# Shaping a nanobody interface against a Stenotrophomonas nitrite transporter

Target sequence: MNIDLEKYLDVVWVSGGRQFPELDCYGVVNEVRRDLGLDPWDEYPGATRADLAELAEEAALQHAGSDLVEGAVAFCYQGSVVTHVAVLVEVEGRMCALECNDGRNVTVLPVARFECRFNRVEYYA

Starting nanobody: QLQLVESGGGLVQAGGSMRLSCAASRNIEYDRLGWHRQAPGKQRELVAKILLDVTRYADSVKGRFTISRDNTKNTVYLQMNSLKVEDTAVYYCAAYDVDYPGTYWGQGTQVTVSS

Computed backbone of the complex, before any changes:
């Protein structure tokens, strides 16, 4: 595992959160990418879940589509609308999605199980 | 639906040890799991939690209690050492189900520590 998962047990979900330990689904993505030593994405200050469709469109202009690699960002669709984001981390040789949700905070789930919750998931790096 | 059943509680003398078990109705490898307790007249409080192999403990139990998991038996454990009278409570197993949003609770097991 290339990140300190223990750190992420302290995360508390906050709408629009960008400062550890108060992060939302997008804020946790950049926190993980920084911990992996990857270039962070734009912070999109003030953006919340309601803005994810615009975020996804802007991300497609700024970032390339990606295979399932550590640090890749998942845009998660219900129908034609992006409703959630997560970041990929490798756990014991298995690629997992690390996500942060209201009331549950951080969870980690293998990509195959994670993808079952959505109509489609697209990955960018 | 995820079902959780606690066992292992009972009466124990102060300074003693006890292990609680929580059997889950399915594989729990990726669920965030925890033990909570509720003493008479008090609010339920977190005792320990585990995500994958990462653990956290309430300050009042650090160094005395250990949470662990056996994924082949779908079971989470709480090993309690150096028990104190103030550890007397009903202990609940909890899971934050990764497939179906929500917190799932066992029915609880009583732990009574006598002086």

The target was a nitrite transporter from Stenotrophomonas, or possibly one domain of it. The site combined a helix bearing Leu5, Glu6, Leu9 and Asp10 with a strand surface that included Arg94 and the stretch from Thr107 to Pro110. Nearby on the target lay Arg104, in a loop, and the helical Arg113 and Arg117.

The nanobody approached through its three binding loops, CDR1 to CDR3, numbered here sequentially along the chain. Each round altered the parent sequence, meaning the best design so far. All structures and outcomes were computed by modelling the complex and assessing its interface, and none was measured.

## The helix and strand contacts

In round 1, changing Arg56 to Met in CDR2 gave a poorer predicted binder. The arginine had formed salt bridges with target Glu6 and Asp10, hydrogen-bonded to the Glu6 backbone and rested against Leu9. The variant could not be placed reliably, plausibly because uncharged methionine offered nothing to the acidic helix.

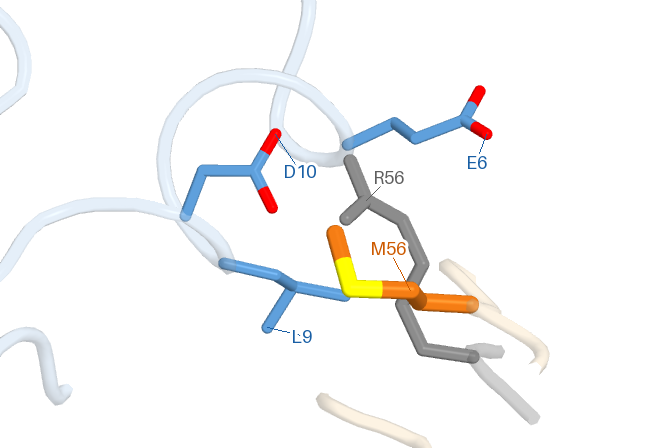
Arg56 to Met, with the old side chain in gray, the new one in orange, and target Glu6, Leu9 and Asp10 in blue. Here and below, any dashes link polar atoms that lie close in one sampled model; some don't hold up in repeat predictions, and the text doesn't count them.

Round 2 combined Arg26 to Ile, Tyr30 to Arg and Arg32 to Tyr in CDR1 with Tyr96 to Leu in CDR3, and predicted affinity fell. Binder Tyr30 had hydrogen-bonded to target Arg94 and covered Leu109 and Pro110, while Arg32 had bonded to the backbone of target Arg104. Binder Tyr96 had only grazed that arginine, and Arg26 had sat near the like charge of target Arg113. An arginine at position 30 may have been repelled by this basic neighborhood, but no dependable binding geometry emerged and no single change could be blamed.

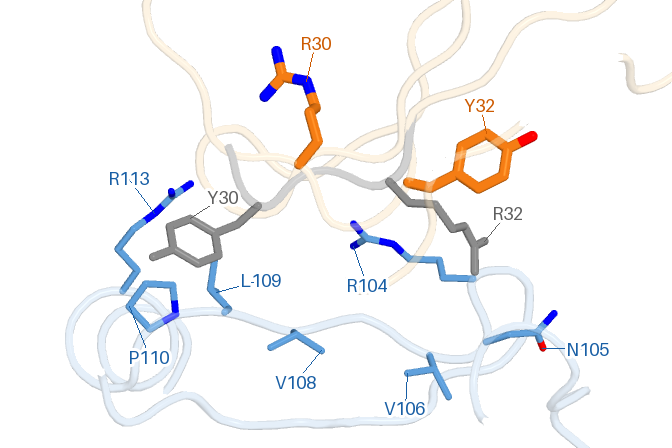
Tyr30 to Arg and Arg32 to Tyr, superimposed on the parent's pose near target Arg104, Leu109, Pro110 and Arg113.

Round 3, Tyr30 to Met with Leu51 to Ile, was predicted to diminish binding. In the parent, Leu51 of CDR2 had lain against target Leu9. The variant's placement was uncertain, although losing a flat ring or moving a side-chain branch could each have spoiled the hydrophobic fit.

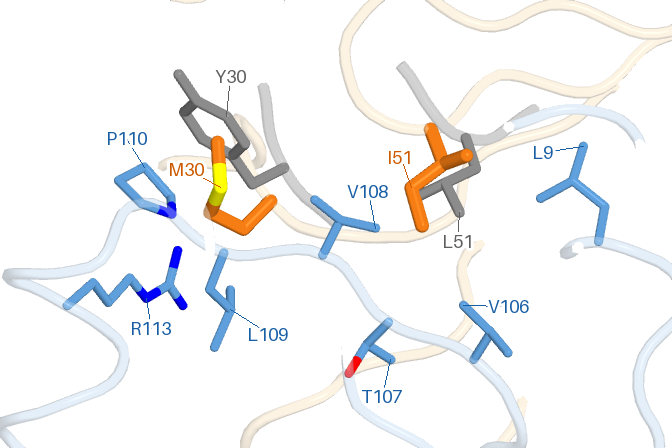
Tyr30 to Met and Leu51 to Ile, with target Leu9, Leu109 and Pro110.

Round 4 paired Leu51 to Ile with Val98 to Gln and was expected to reduce affinity. Val98, in CDR3, had packed against target Thr107 and Leu109, where a longer, polar side chain may have fitted poorly. The modelled complex was too uncertain to confirm this.

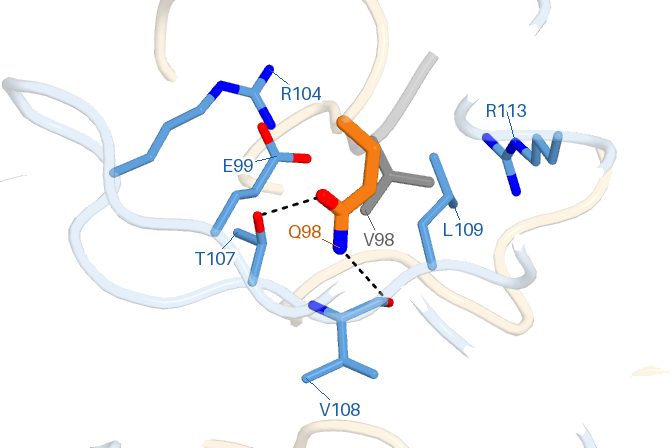
Val98 to Gln beside target Thr107, Leu109 and Arg113.

In round 5, Tyr30 to Val with Val98 to Gln was predicted to be damaging. Both replaced residues had touched target Leu109, so the pair probably weakened the hold on that patch, though again no trustworthy complex resulted. The starting nanobody remained the parent sequence.

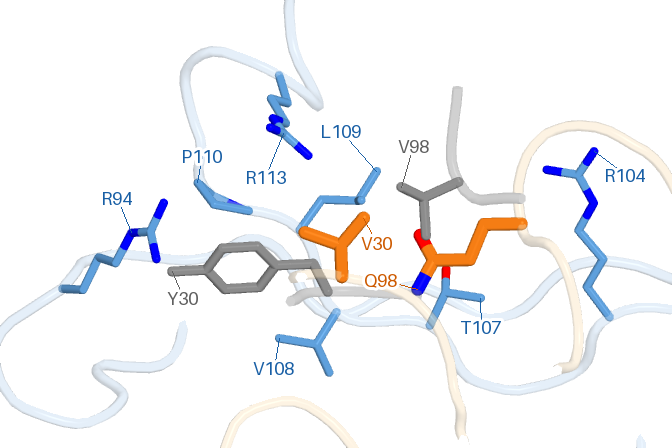
Tyr30 to Val and Val98 to Gln, with target Arg94, Thr107, Leu109 and Pro110.

Round 6 changed Val54 to Ala in CDR2, and predicted affinity rose. Valine had contacted target Leu5, Glu6 and Leu9. In this model alanine retained Leu5 and Glu6, and binder Arg56 lost its salt bridge to Glu6. These losses did not explain the gain, although a smaller side chain may have sat more comfortably against the helix. Ala54 was carried forward.

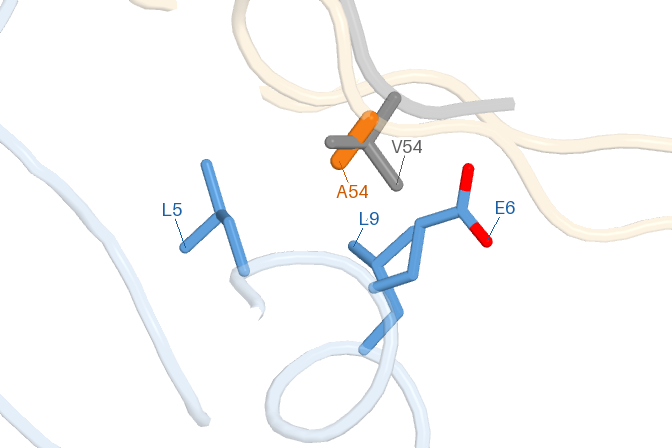
Val54 to Ala against target Leu5, Glu6 and Leu9.

## The strand surface and adjoining loop

In round 7, Arg32 to Tyr with Val98 to Ala was predicted to be tolerated, without benefit. Binder position 32 exchanged hydrogen bonds to the backbone of target Arg104 and Val106 for packing against Leu9. Ala98 kept a backbone hydrogen bond to target Arg104 but gave up valine's contact with Thr107 and Leu109. Neither original side chain seemed indispensable, and the parent sequence stood.

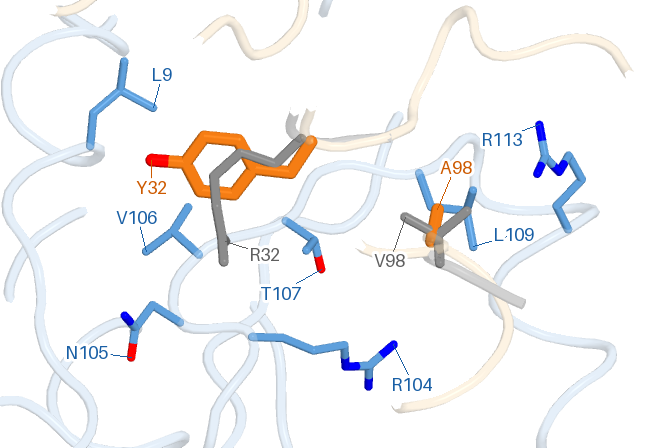
Arg32 to Tyr and Val98 to Ala among target Leu9, Arg104, Val106, Thr107 and Leu109.

Round 8 introduced Tyr30 to Phe and Thr103 to Asp, yielding a better predicted binder. Lacking the hydroxyl, Phe30 lost the hydrogen bond to target Arg94 but packed against that residue and Cys96, as well as Leu109 and Pro110. Binder Glu29 also gained a salt bridge to Arg94. Position 103, in CDR3, made no persistent contact before or after, which pointed to the ring as the likelier cause without proving it. Both changes entered the parent sequence.

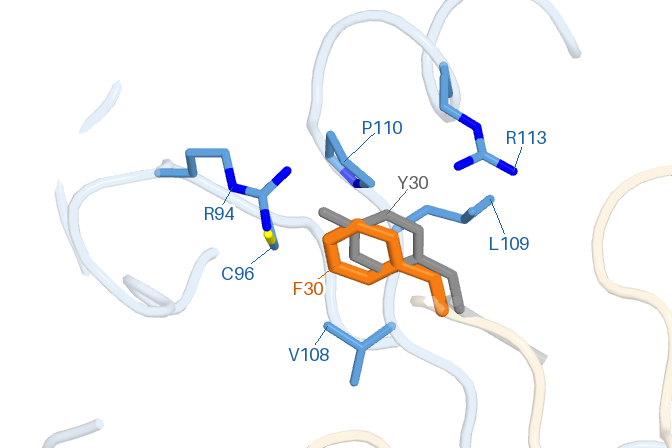
Tyr30 to Phe, with target Arg94, Cys96, Leu109 and Pro110.

Round 9 combined Phe30 to Tyr, Ala54 to Val, Val98 to Ala and Pro101 to Gln, and predicted affinity fell steeply. Tyr30 traded packing against target Arg94 and Cys96 for its former hydrogen bond, while Val54 touched the same helix residues as alanine did in this parent. Ala98 only brushed the target, and Gln101 lost proline's contact with target Arg104. New contacts from binder Asp97 and Tyr100 did not compensate. Reversing changes from both earlier gains probably contributed, and the variant was dropped.

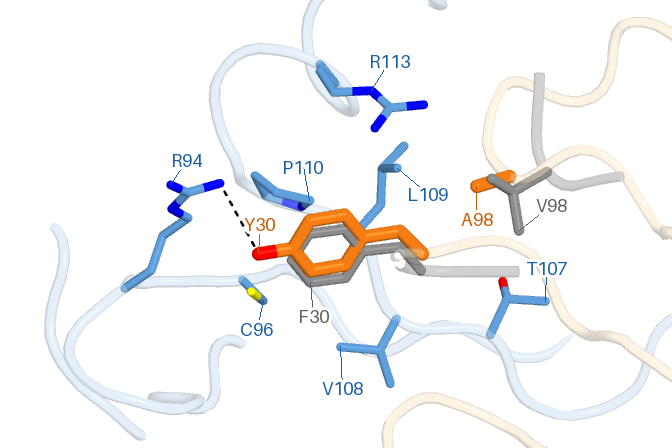
Phe30 to Tyr and Val98 to Ala over target Arg94, Cys96, Thr107, Leu109 and Pro110.

## Around target Leu9 and Arg113

In round 10, Lys49 to Gln in CDR2 with Asp99 to Glu in CDR3 was predicted to boost binding. Gln49 gave up lysine's hydrogen bond to the backbone of target Leu9. Binder Arg32 and Arg56 bonded there instead, leaving the backbones of target Arg104 and Glu6, respectively. Glu99 preserved the salt bridge to target Arg113, perhaps reaching it more easily with its extra methylene group. Both changes were kept.

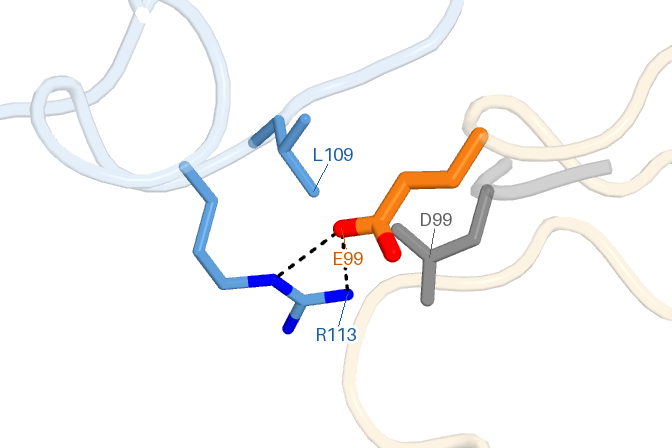
Asp99 to Glu near target Leu109 and Arg113.

Round 11, Arg32 to Leu alone, left predicted affinity about the same. Hydrogen bonds to the backbone of target Leu9 and Val106 disappeared, and the leucine scarcely reached Arg104. New packing of binder Tyr96 against target Thr107, and of binder Glu99 against Arg113, may have offset the loss. The parent retained Arg32.

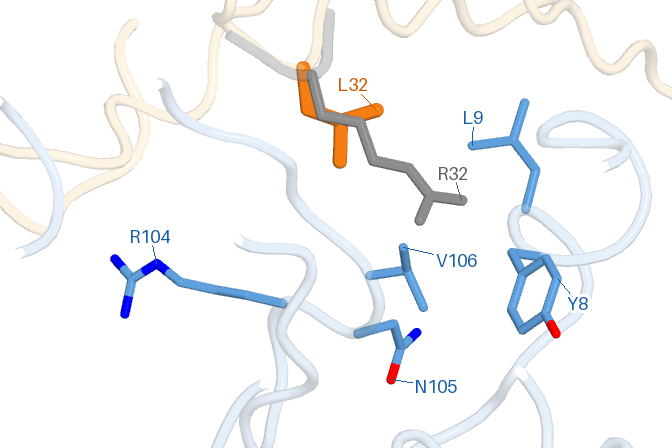
Arg32 to Leu, with target Leu9, Arg104, Asn105 and Val106.

Round 12 shortened Leu51 to Val and was expected to reduce affinity. Leucine had spanned target Leu5, Leu9 and Val106, whereas valine reached only Leu9, and binder Arg32 lost its own hold on Leu9. This hydrophobic patch appeared to suit leucine's length and shape, so Leu51 stayed.

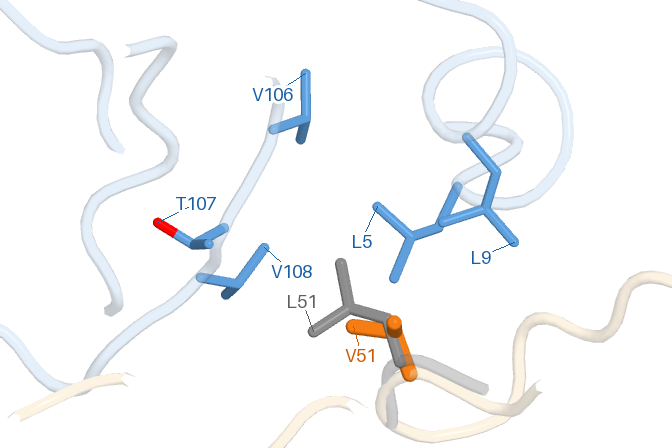
Leu51 to Val among target Leu5, Leu9 and Val106.

In round 13, Asp53 to Glu with Arg56 to Glu made a poorer predicted binder. Binder position 53 no longer sat near the like charge of target Glu92, but found no stable partner. Glu56 still lay against target Leu9, yet lost the backbone hydrogen bond and put a negative charge beside Asp10 in place of a salt bridge. Taken with round 1, this suggested that the helix favored a positive partner. Neither change was kept.

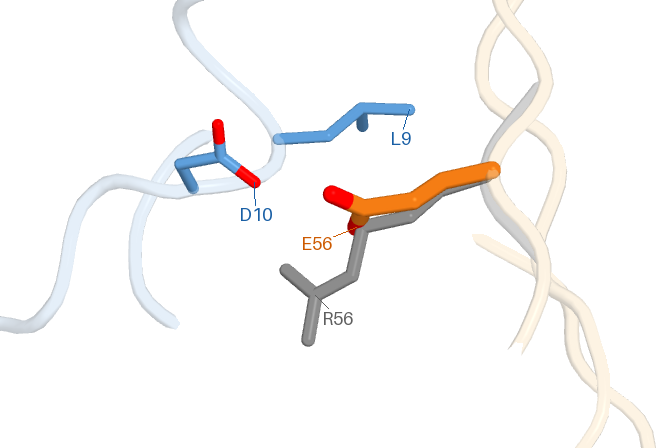
Arg56 to Glu beside target Leu9 and Asp10.

## CDR3 and the basic rim

Round 14 changed Pro101 to Tyr and was predicted to be neutral. The tyrosine leaned on target Arg104, which proline had only skimmed. Contact with this flexible side chain apparently added little, and the parent was unchanged.

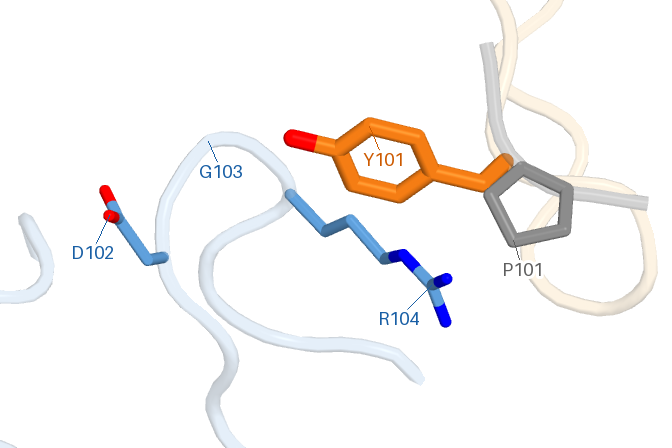
Pro101 to Tyr next to target Asp102, Gly103 and Arg104.

In round 15, Gln49 to Lys with Pro101 to Gln left predicted affinity essentially level. Lys49 regained the backbone of target Leu9, and binder Arg32 and Arg56 returned to target Arg104 and Glu6. Gln101 made only glancing contact with target Arg104 and Arg117. The two hydrogen-bond arrangements seemed interchangeable, hinting that binder Glu99 had mattered more in round 10. The variant was not adopted.

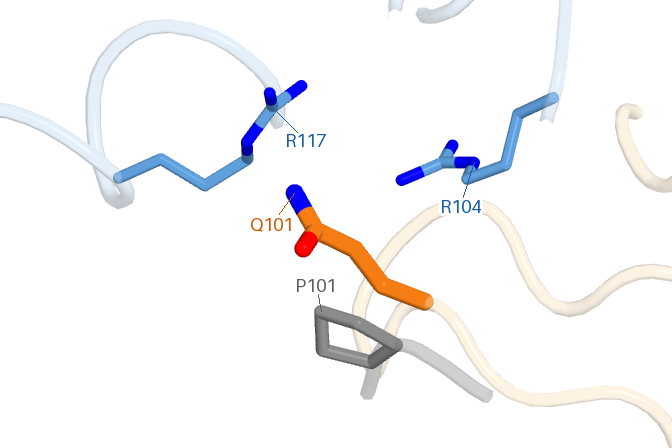
Pro101 to Gln, with target Arg104 and Arg117.

Round 16 brought together Arg32 to Leu, Gln49 to Lys, Val98 to Ala and Pro101 to Gln, and was expected to enhance affinity. Leu32 gave up arginine's hydrogen bonds and packed against target Asn105, while Lys49 bonded to both Asn105 and the Leu9 backbone. Ala98 left target Leu109, kept Thr107 and formed a backbone hydrogen bond to Arg117, against which Gln101 now rested. Binder Phe30 also reached target Val108. Each change had appeared earlier in a variant that brought no gain, so the benefit probably arose from their combination, perhaps through resettling of the loops. All were retained.

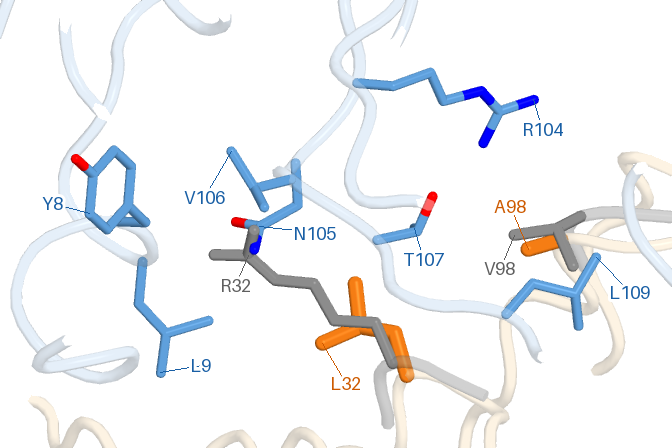
Val98 to Ala and Arg32 to Leu, with target Leu9, Asn105, Thr107 and Leu109.

## The interface as a whole

Round 16 gave the best design overall, a far better predicted binder than the starting nanobody, with a confidently modelled interface.

Final nanobody: QLQLVESGGGLVQAGGSMRLSCAASRNIEFDLLGWHRQAPGKQRELVAKILLDATRYADSVKGRFTISRDNTKNTVYLQMNSLKVEDTAVYYCAAYDAEYQGDYWGQGTQVTVSS

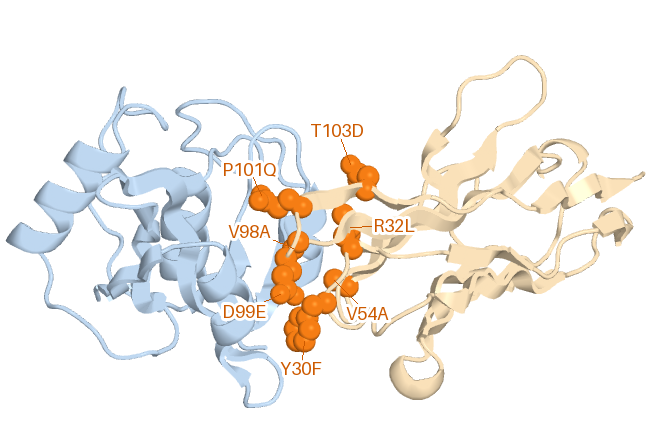
The final complex, with the target in pale blue, the binder in pale orange and side chains that differ from the start as orange spheres.

Against the target's helix, the predictions favored a CDR2 with leucine at 51, a small alanine at 54 and arginine at 56 to meet target Glu6 and Asp10. Binder Leu52, never varied, added packing against target Leu5, Val91 and Val108. Over the strands, they favored phenylalanine at binder position 30. Acidic binder residues complemented the basic rim, with Glu29 paired to target Arg94, Glu99 to Arg113 and, in the final model, Asp103 to Arg104.

Binder positions 32, 49, 98 and 101 depended more on context, and leucine, lysine, alanine and glutamine were favored there as a set. The predictions argued against removing or reversing the charge at 56, shortening Leu51 or restoring valine at 54. Nonaromatic residues at 30, isoleucine at 51 and glutamine at 98 also appeared best avoided, although that evidence came only from combined changes with uncertain structures.